The starting design is a 65-residue minibinder that lays two helices across the strands and neighboring loops of its target, a DUF7352 domain-containing protein from Nitrincola.

Target sequence: MKTIRQVTLDAHKPVNELLLREGYRIVKTEFSLLNQSIVAWIEEPLRADLPLLPCFLKVIENSQPVPLVYEYVSSAFNPFESKAVHLFKVPESVARAEPTTLSAVA

Starting binder: MREMKERLMLRGFEGSVEFLENSQGEEAAIRFLENNYSYMSRRVREIMEKKYPKEFRELERRRRQ

Predicted structure:
Amino acid sequence: MKTIRQVTLDAHKPVNELLLREGYRIVKTEFSLLNQSIVAWIEEPLRADLPLLPCFLKVIENSQPVPLVYEYVSSAFNPFESKAVHLFKVPESVARAEPTTLSAVA
Amino acid sequence: MREMKERLMLRGFEGSVEFLENSQGEEAAIRFLENNYSYMSRRVREIMEKKYPKEFRELERRRRQ
């Protein structure tokens, strides 16, 4: 048995950290007009005995370079700015090696 | 003007398809179109179909299944 929930992402953060039940799947990305922000729809097992795993997501725009180790998830079109944003999964080792407070300087 | 808004929308979709095809491959571009083409006006959709006929032909096949 599975559940699905909506999670709001912040396009201005270097990385968005989520805690998701093992076996999760990111089903869809869309732009929420109400929140004026990107949301992800996430499917999770309805099983309390499975552990919560960290998931690191980054919002990338057209023309931005994308490291090869990042895993493409999905994209959403922003109708107000007439441009797309692309959601990528960042490996935990990369996300943790650059803390949000200090790594942004380099 | 509505026509300027449609030009910006067209550029946004074109740029996104090109970004995805170049960085992630054709499948990613087709999925992007499948999930977001409802934002396109009829005129933008017609232009995109002419520019990316292979992608839209595959999109149409998937939507019929």

On the binder's first helix, Phe13 rests on target Phe77, Ser16 hydrogen-bonds to target Asn62, and Phe19, Leu20 and Gln24 cover target Asn62, Val66, Tyr72, His86 and Phe88. On its second, Ala28, Phe32, Asn36 and Tyr39 run from target Tyr72 toward Pro79. All structures and outcomes here are computed, and none has been tested experimentally.

Each mutant is made from and compared with the baseline, the best design so far. Swapped residues always belong to the binder.

## Mutant 1: Gly12 and Gly15

Arginine goes in place of Gly12 and serine in place of Gly15, both on the first helix. Both glycines graze target Asn62, and Gly12 also skims target Phe77 and Ser82. The pair is computed to be unfavorable. No reliable pose emerges, so contacts cannot explain why.

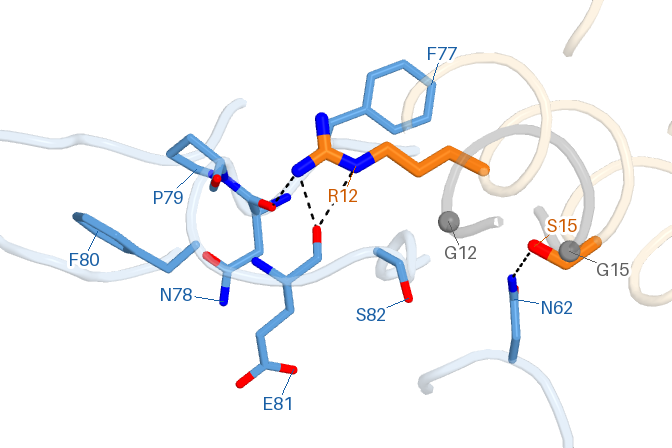
Arginine in place of Gly12 and serine in place of Gly15 near target Asn62, Phe77 and Ser82, with old side chains gray, new ones orange and target residues blue. Only one of the repeated predictions is pictured each time, with dashes for its possible hydrogen bonds; the text goes by what most predictions agree on, which may be fewer bonds.

## Mutant 2: Phe13 and Phe19

This mutant has tyrosine in place of Phe13, which touches target Phe77, and glutamate in place of Phe19, which covers target Asn62, Val66 and His86. Predicted affinity decreases sharply, and the binder's placement becomes uncertain. Burying a charge could be costly, but neither swap is isolated.

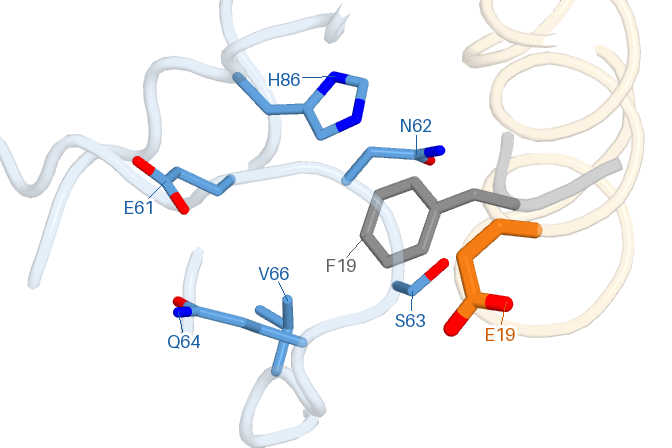
Glutamate in place of Phe19 near target Asn62, Val66 and His86.

## Mutant 3: Gly15

Glutamate goes in place of Gly15, at the fringe of target Asn62. The swap is predicted to stabilize the complex and joins the baseline. Contact remains marginal, so the benefit may come from glutamate's greater tendency to form a helix.

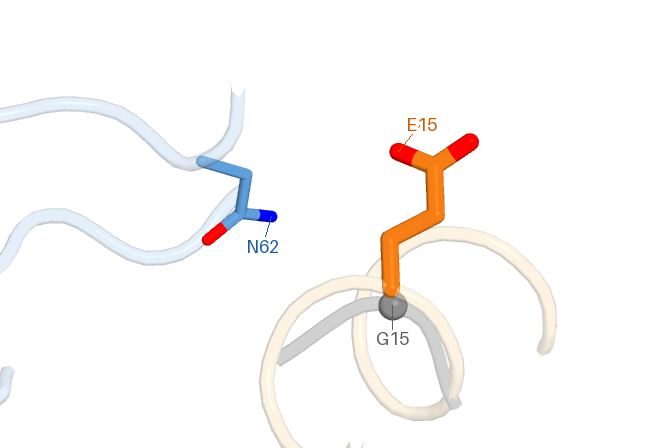
Glutamate in place of Gly15 beside target Asn62.

## Mutant 4: Gln24

Serine in place of Gln24 shortens a first-helix side chain lying against target Tyr72 and Phe88. Predicted affinity increases, and the swap is kept. Serine retains only target Tyr72, while binder Phe19 gains target Ile60 and binder Ser23 gains target Val66. A smaller residue may let the helix settle closer.

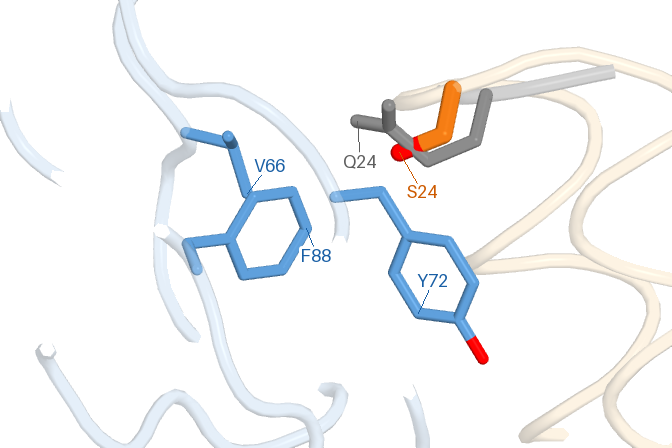
Serine in place of Gln24 near target Val66, Tyr72 and Phe88.

## Mutant 5: Phe13

Proline goes in place of Phe13, the ring resting on target Phe77. This is computed to be strongly unfavorable, with no dependable pose. Proline both removes the ring and lacks a backbone hydrogen-bond donor, so it probably disrupts the helix too.

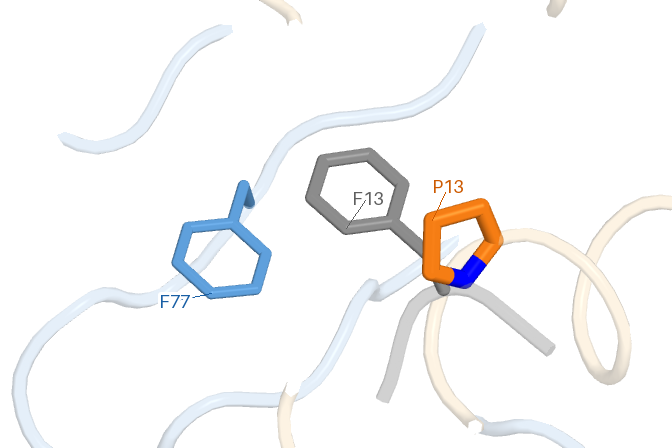
Proline in place of Phe13 beside target Phe77.

## Mutant 6: Ser24

Here asparagine stands in place of Ser24, which touches target Tyr72. The swap is predicted to destabilize the complex greatly. Asparagine adds target Phe88, binder Phe19 reaches target Glu61, and binder Arg31 meets target Tyr72. These gains do not explain the loss, though crowding at position 24 might.

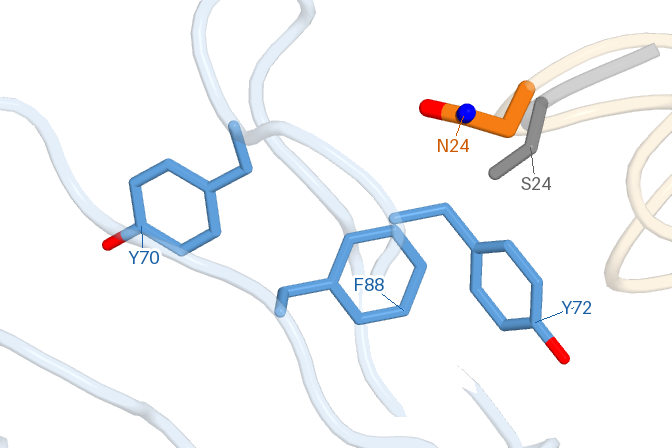
Asparagine in place of Ser24 near target Tyr70, Tyr72 and Phe88.

## Mutant 7: Phe19

Glutamine goes in place of Phe19, which now spans target Ile60, Asn62, Val66, His86 and Phe88. A large decrease in predicted affinity follows. Glutamine keeps only target Asn62 and adds a hydrogen bond to the backbone of target Gln64, while the second helix loses contacts with target Phe77. That polar bond apparently cannot replace nonpolar packing.

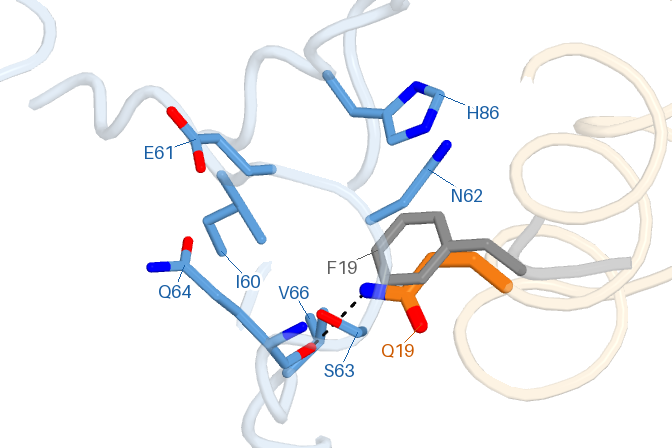
Glutamine in place of Phe19 near target Asn62, Gln64 and Val66.

## Mutant 8: Glu15 and Phe19

The swaps are isoleucine in place of Glu15, which brushes target Asn62, and leucine in place of Phe19, on the patch around target Val66. Together they are computed to be highly unfavorable. Both new residues touch target Asn62, and leucine holds target Val66 but loses Ile60, His86 and Phe88. The second helix again loses contacts with target Phe77. Thinner packing may be responsible, but neither swap can be blamed alone.

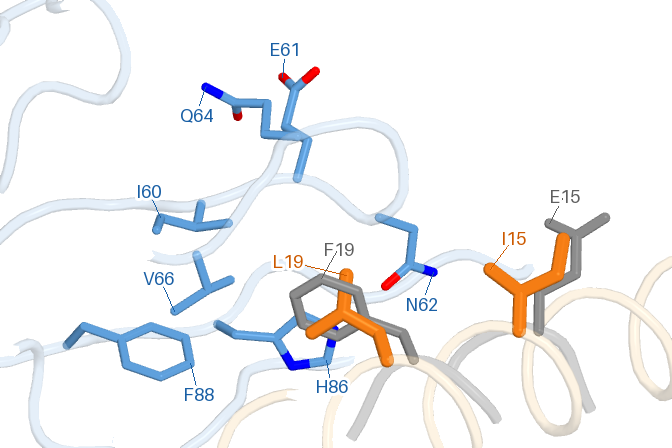
Leucine in place of Phe19 and isoleucine in place of Glu15 near target Asn62, Val66 and His86.

## Mutant 9: Ser24

Phenylalanine in place of Ser24 brings a ring to the contact with target Tyr72. Predicted affinity decreases steeply. The ring reaches target Val66, Tyr72 and Phe88, but binder Phe19 loses target Ile60 and Phe88, and binder Ser23 loses target Val66. Bulk here seems to displace its neighbors.

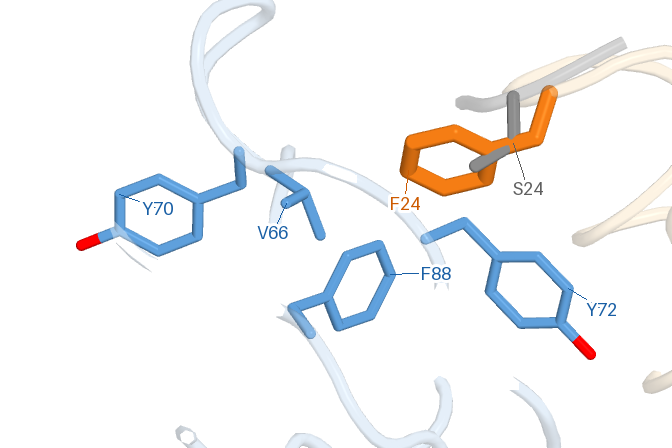
Phenylalanine in place of Ser24 near target Val66, Tyr72 and Phe88.

## Mutant 10: Arg31

On the second helix, asparagine goes in place of Arg31, which hydrogen-bonds to the backbone of target Val73. This is predicted to destabilize the complex. Asparagine makes no lasting target contact, presumably because it is too short.

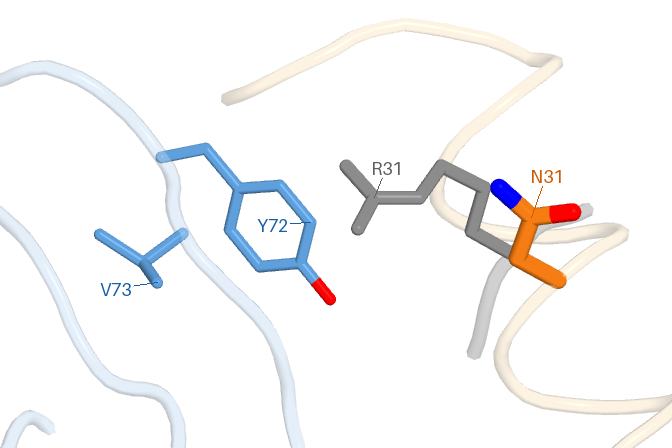
Asparagine in place of Arg31 near target Tyr72 and Val73.

## Mutant 11: Glu15 and Leu20

Glycine returns in place of Glu15, near target Asn62, with alanine in place of Leu20, which presses on target Tyr72 and His86. The combination is computed to be very unfavorable and has no trustworthy pose. It undoes an earlier gain and probably also leaves a gap against those rings.

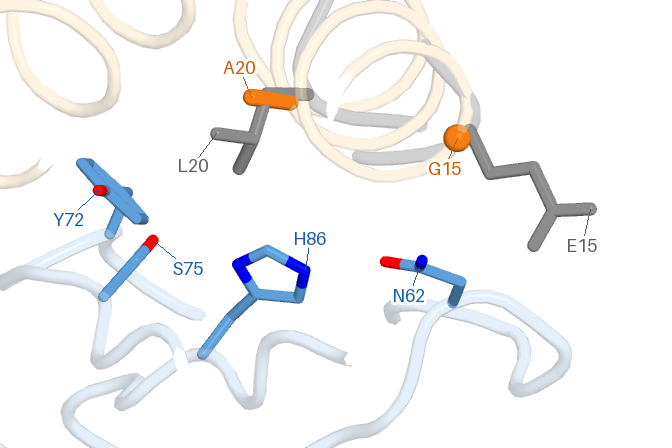
Alanine in place of Leu20 and glycine in place of Glu15, laid onto the earlier pose, near target Asn62, Tyr72 and His86.

## Mutant 12: Gly12 and Asn36

Threonine goes in place of Gly12, which skims target Asn62, Phe77 and Ser82, and histidine in place of Asn36, which touches target Phe77 and hydrogen-bonds to its backbone. Predicted affinity increases, and both swaps enter the baseline.

Threonine nestles against target Phe77, Ser82 and Lys83, hydrogen-bonding to the Ser82 backbone. Histidine contacts target Ser75 and Phe77 and bonds to the Ser75 backbone, while binder Phe32 shifts from target Phe77 to His86. Either new anchor could account for the gain.

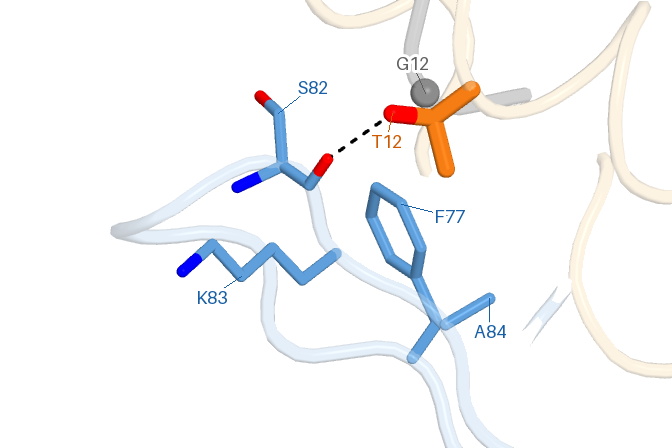
Threonine in place of Gly12 near target Phe77, Ser82, Lys83 and Ala84.

## Mutant 13: Leu8 and Ser23

The first helix receives methionine in place of Leu8, which grazes target Ser82, and leucine in place of Ser23, which meets target Val66. The computed effect is unfavorable. Methionine only brushes target Glu81 and Ser82, while leucine adds target Phe88. The contacts offer no clear cause.

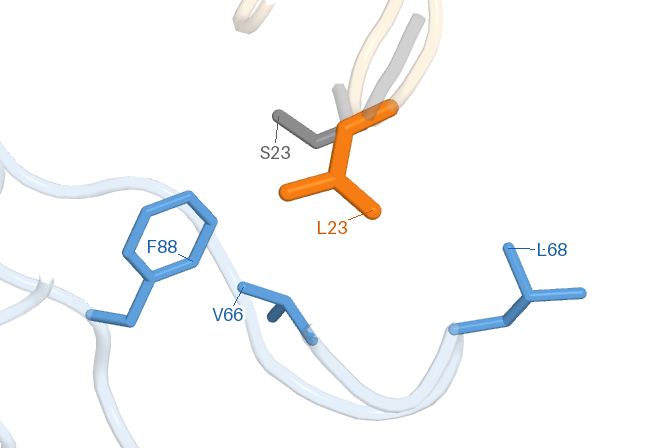
Leucine in place of Ser23 near target Val66, Leu68 and Phe88.

## Mutant 14: His36

Alanine goes in place of His36, the partner of target Ser75 and Phe77. The swap is predicted to destabilize the complex severely. Alanine has no persistent contact, and binder Tyr39 loses target Phe77 and Pro79, suggesting that histidine secures this stretch of helix.

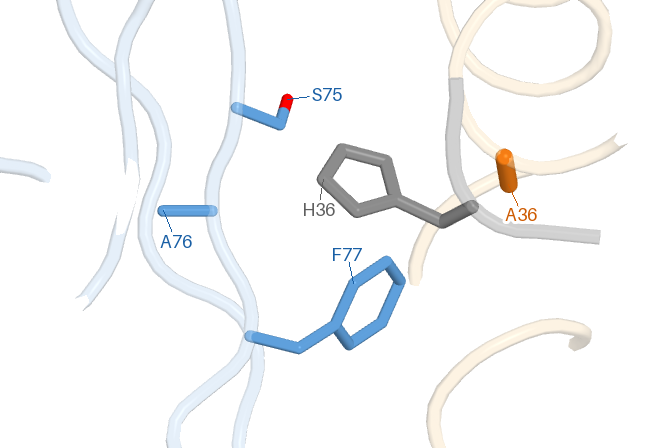
Alanine in place of His36 near target Ser75, Ala76 and Phe77.

## Mutant 15: Leu20

Serine in place of Leu20 changes the side chain facing target Tyr72 and His86. Predicted affinity decreases greatly, and no convincing pose remains. Consistent with the alanine-containing mutant, this site appears to need a substantial nonpolar residue.

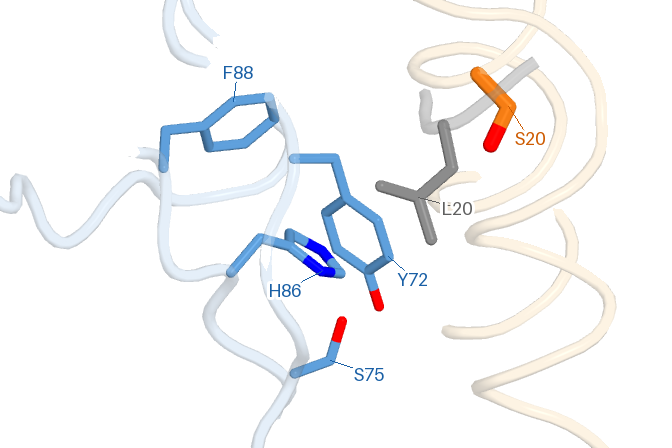
Serine in place of Leu20, laid onto the earlier pose, near target Tyr72 and His86.

## Mutant 16: Ser16 and Ala28

Glutamate goes in place of Ser16, which hydrogen-bonds to target Asn62, and isoleucine in place of Ala28, which sits on target Tyr72. The pair is computed to be strongly unfavorable. The binder adopts a different pose, with glutamate on target Phe77 and isoleucine on target Tyr72, His86 and Phe88. Perhaps the original arrangement cannot accommodate one or both.

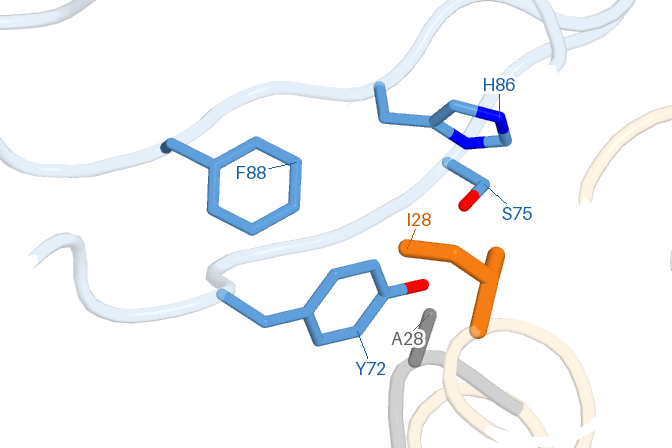
Isoleucine in place of Ala28, with the old binder laid onto the new pose, near target Tyr72, His86 and Phe88.

## Mutant 17: Phe19 and Glu34

Leucine goes in place of Phe19, on the patch around target Val66, and valine in place of Glu34, a second-helix residue without a regular target partner. The pair is predicted to stabilize the complex and is carried forward.

Leucine loses target Ile60 but keeps Asn62, Val66, His86 and Phe88. New hydrogen bonds join binder Lys5 to the target Pro79 backbone, the binder Thr12 backbone to target Asn62, and binder Ser16 to target His86. The first helix may seat better, though neither swap earns sole credit. Mutant 8 had the same leucine with a different partner swap and baseline, so context appears to matter.

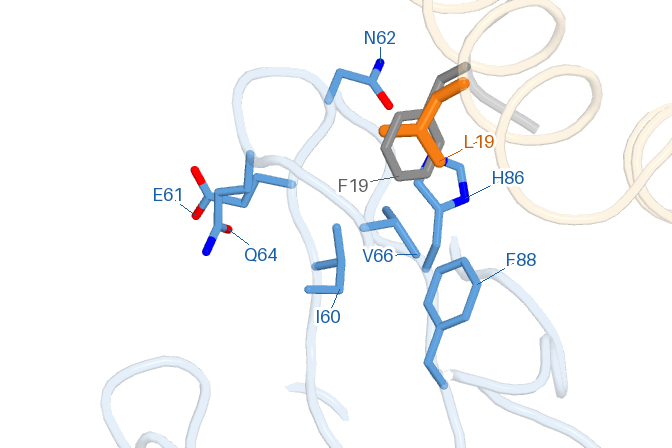
Leucine in place of Phe19 near target Asn62, Val66, His86 and Phe88.

## Mutant 18: Lys5

Glutamate in place of Lys5 reverses the charge of the residue bonded to the target Pro79 backbone. Predicted affinity is essentially unchanged, and the baseline stays. Glutamate merely grazes target Ser82, so the lost bond probably contributes little.

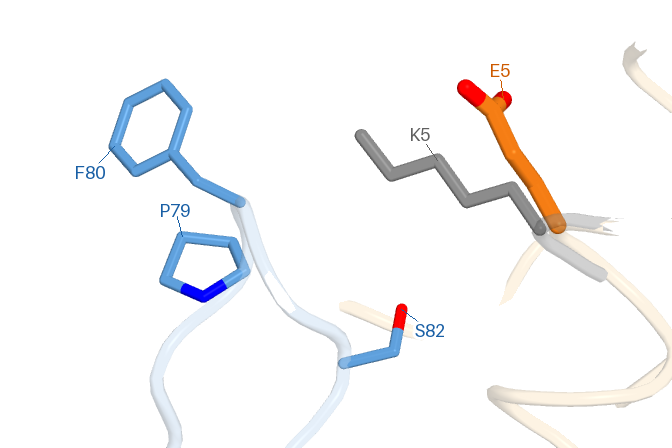
Glutamate in place of Lys5 near target Pro79, Phe80 and Ser82.

## What this target wants

The best design is mutant 17, which combines Thr12, Glu15, Leu19, Ser24, Val34 and His36. Its interface is confidently modelled and computed to be far more favorable than the start.

Final binder: MREMKERLMLRTFEESVELLENSSGEEAAIRFLVNHYSYMSRRVREIMEKKYPKEFRELERRRRQ

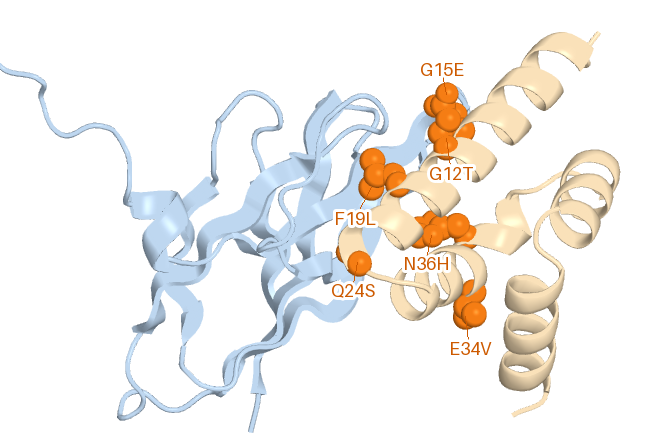
The whole final complex, with the target pale blue, the binder pale orange and side chains that differ from the start as orange spheres.

The predictions favor a nonpolar center: leucine at binder position 20 against target Tyr72 and His86, and phenylalanine or, in a suitable context, leucine at 19 against target Val66, His86 and Phe88. Binder Phe13 and Tyr39 supply rings around target Phe77.

Around that center, they favor side chains that hydrogen-bond to the target's backbone, namely binder Arg31, His36 and Thr12, although threonine is never tested alone. Glutamate is preferred to glycine at binder position 15, and serine to every larger residue tried at 24.

The predictions argue against polar residues at binder position 19, short ones at 20, 31 or 36, and proline at 13. More tentatively, from paired swaps, they favor keeping positions 16, 23 and 28 small.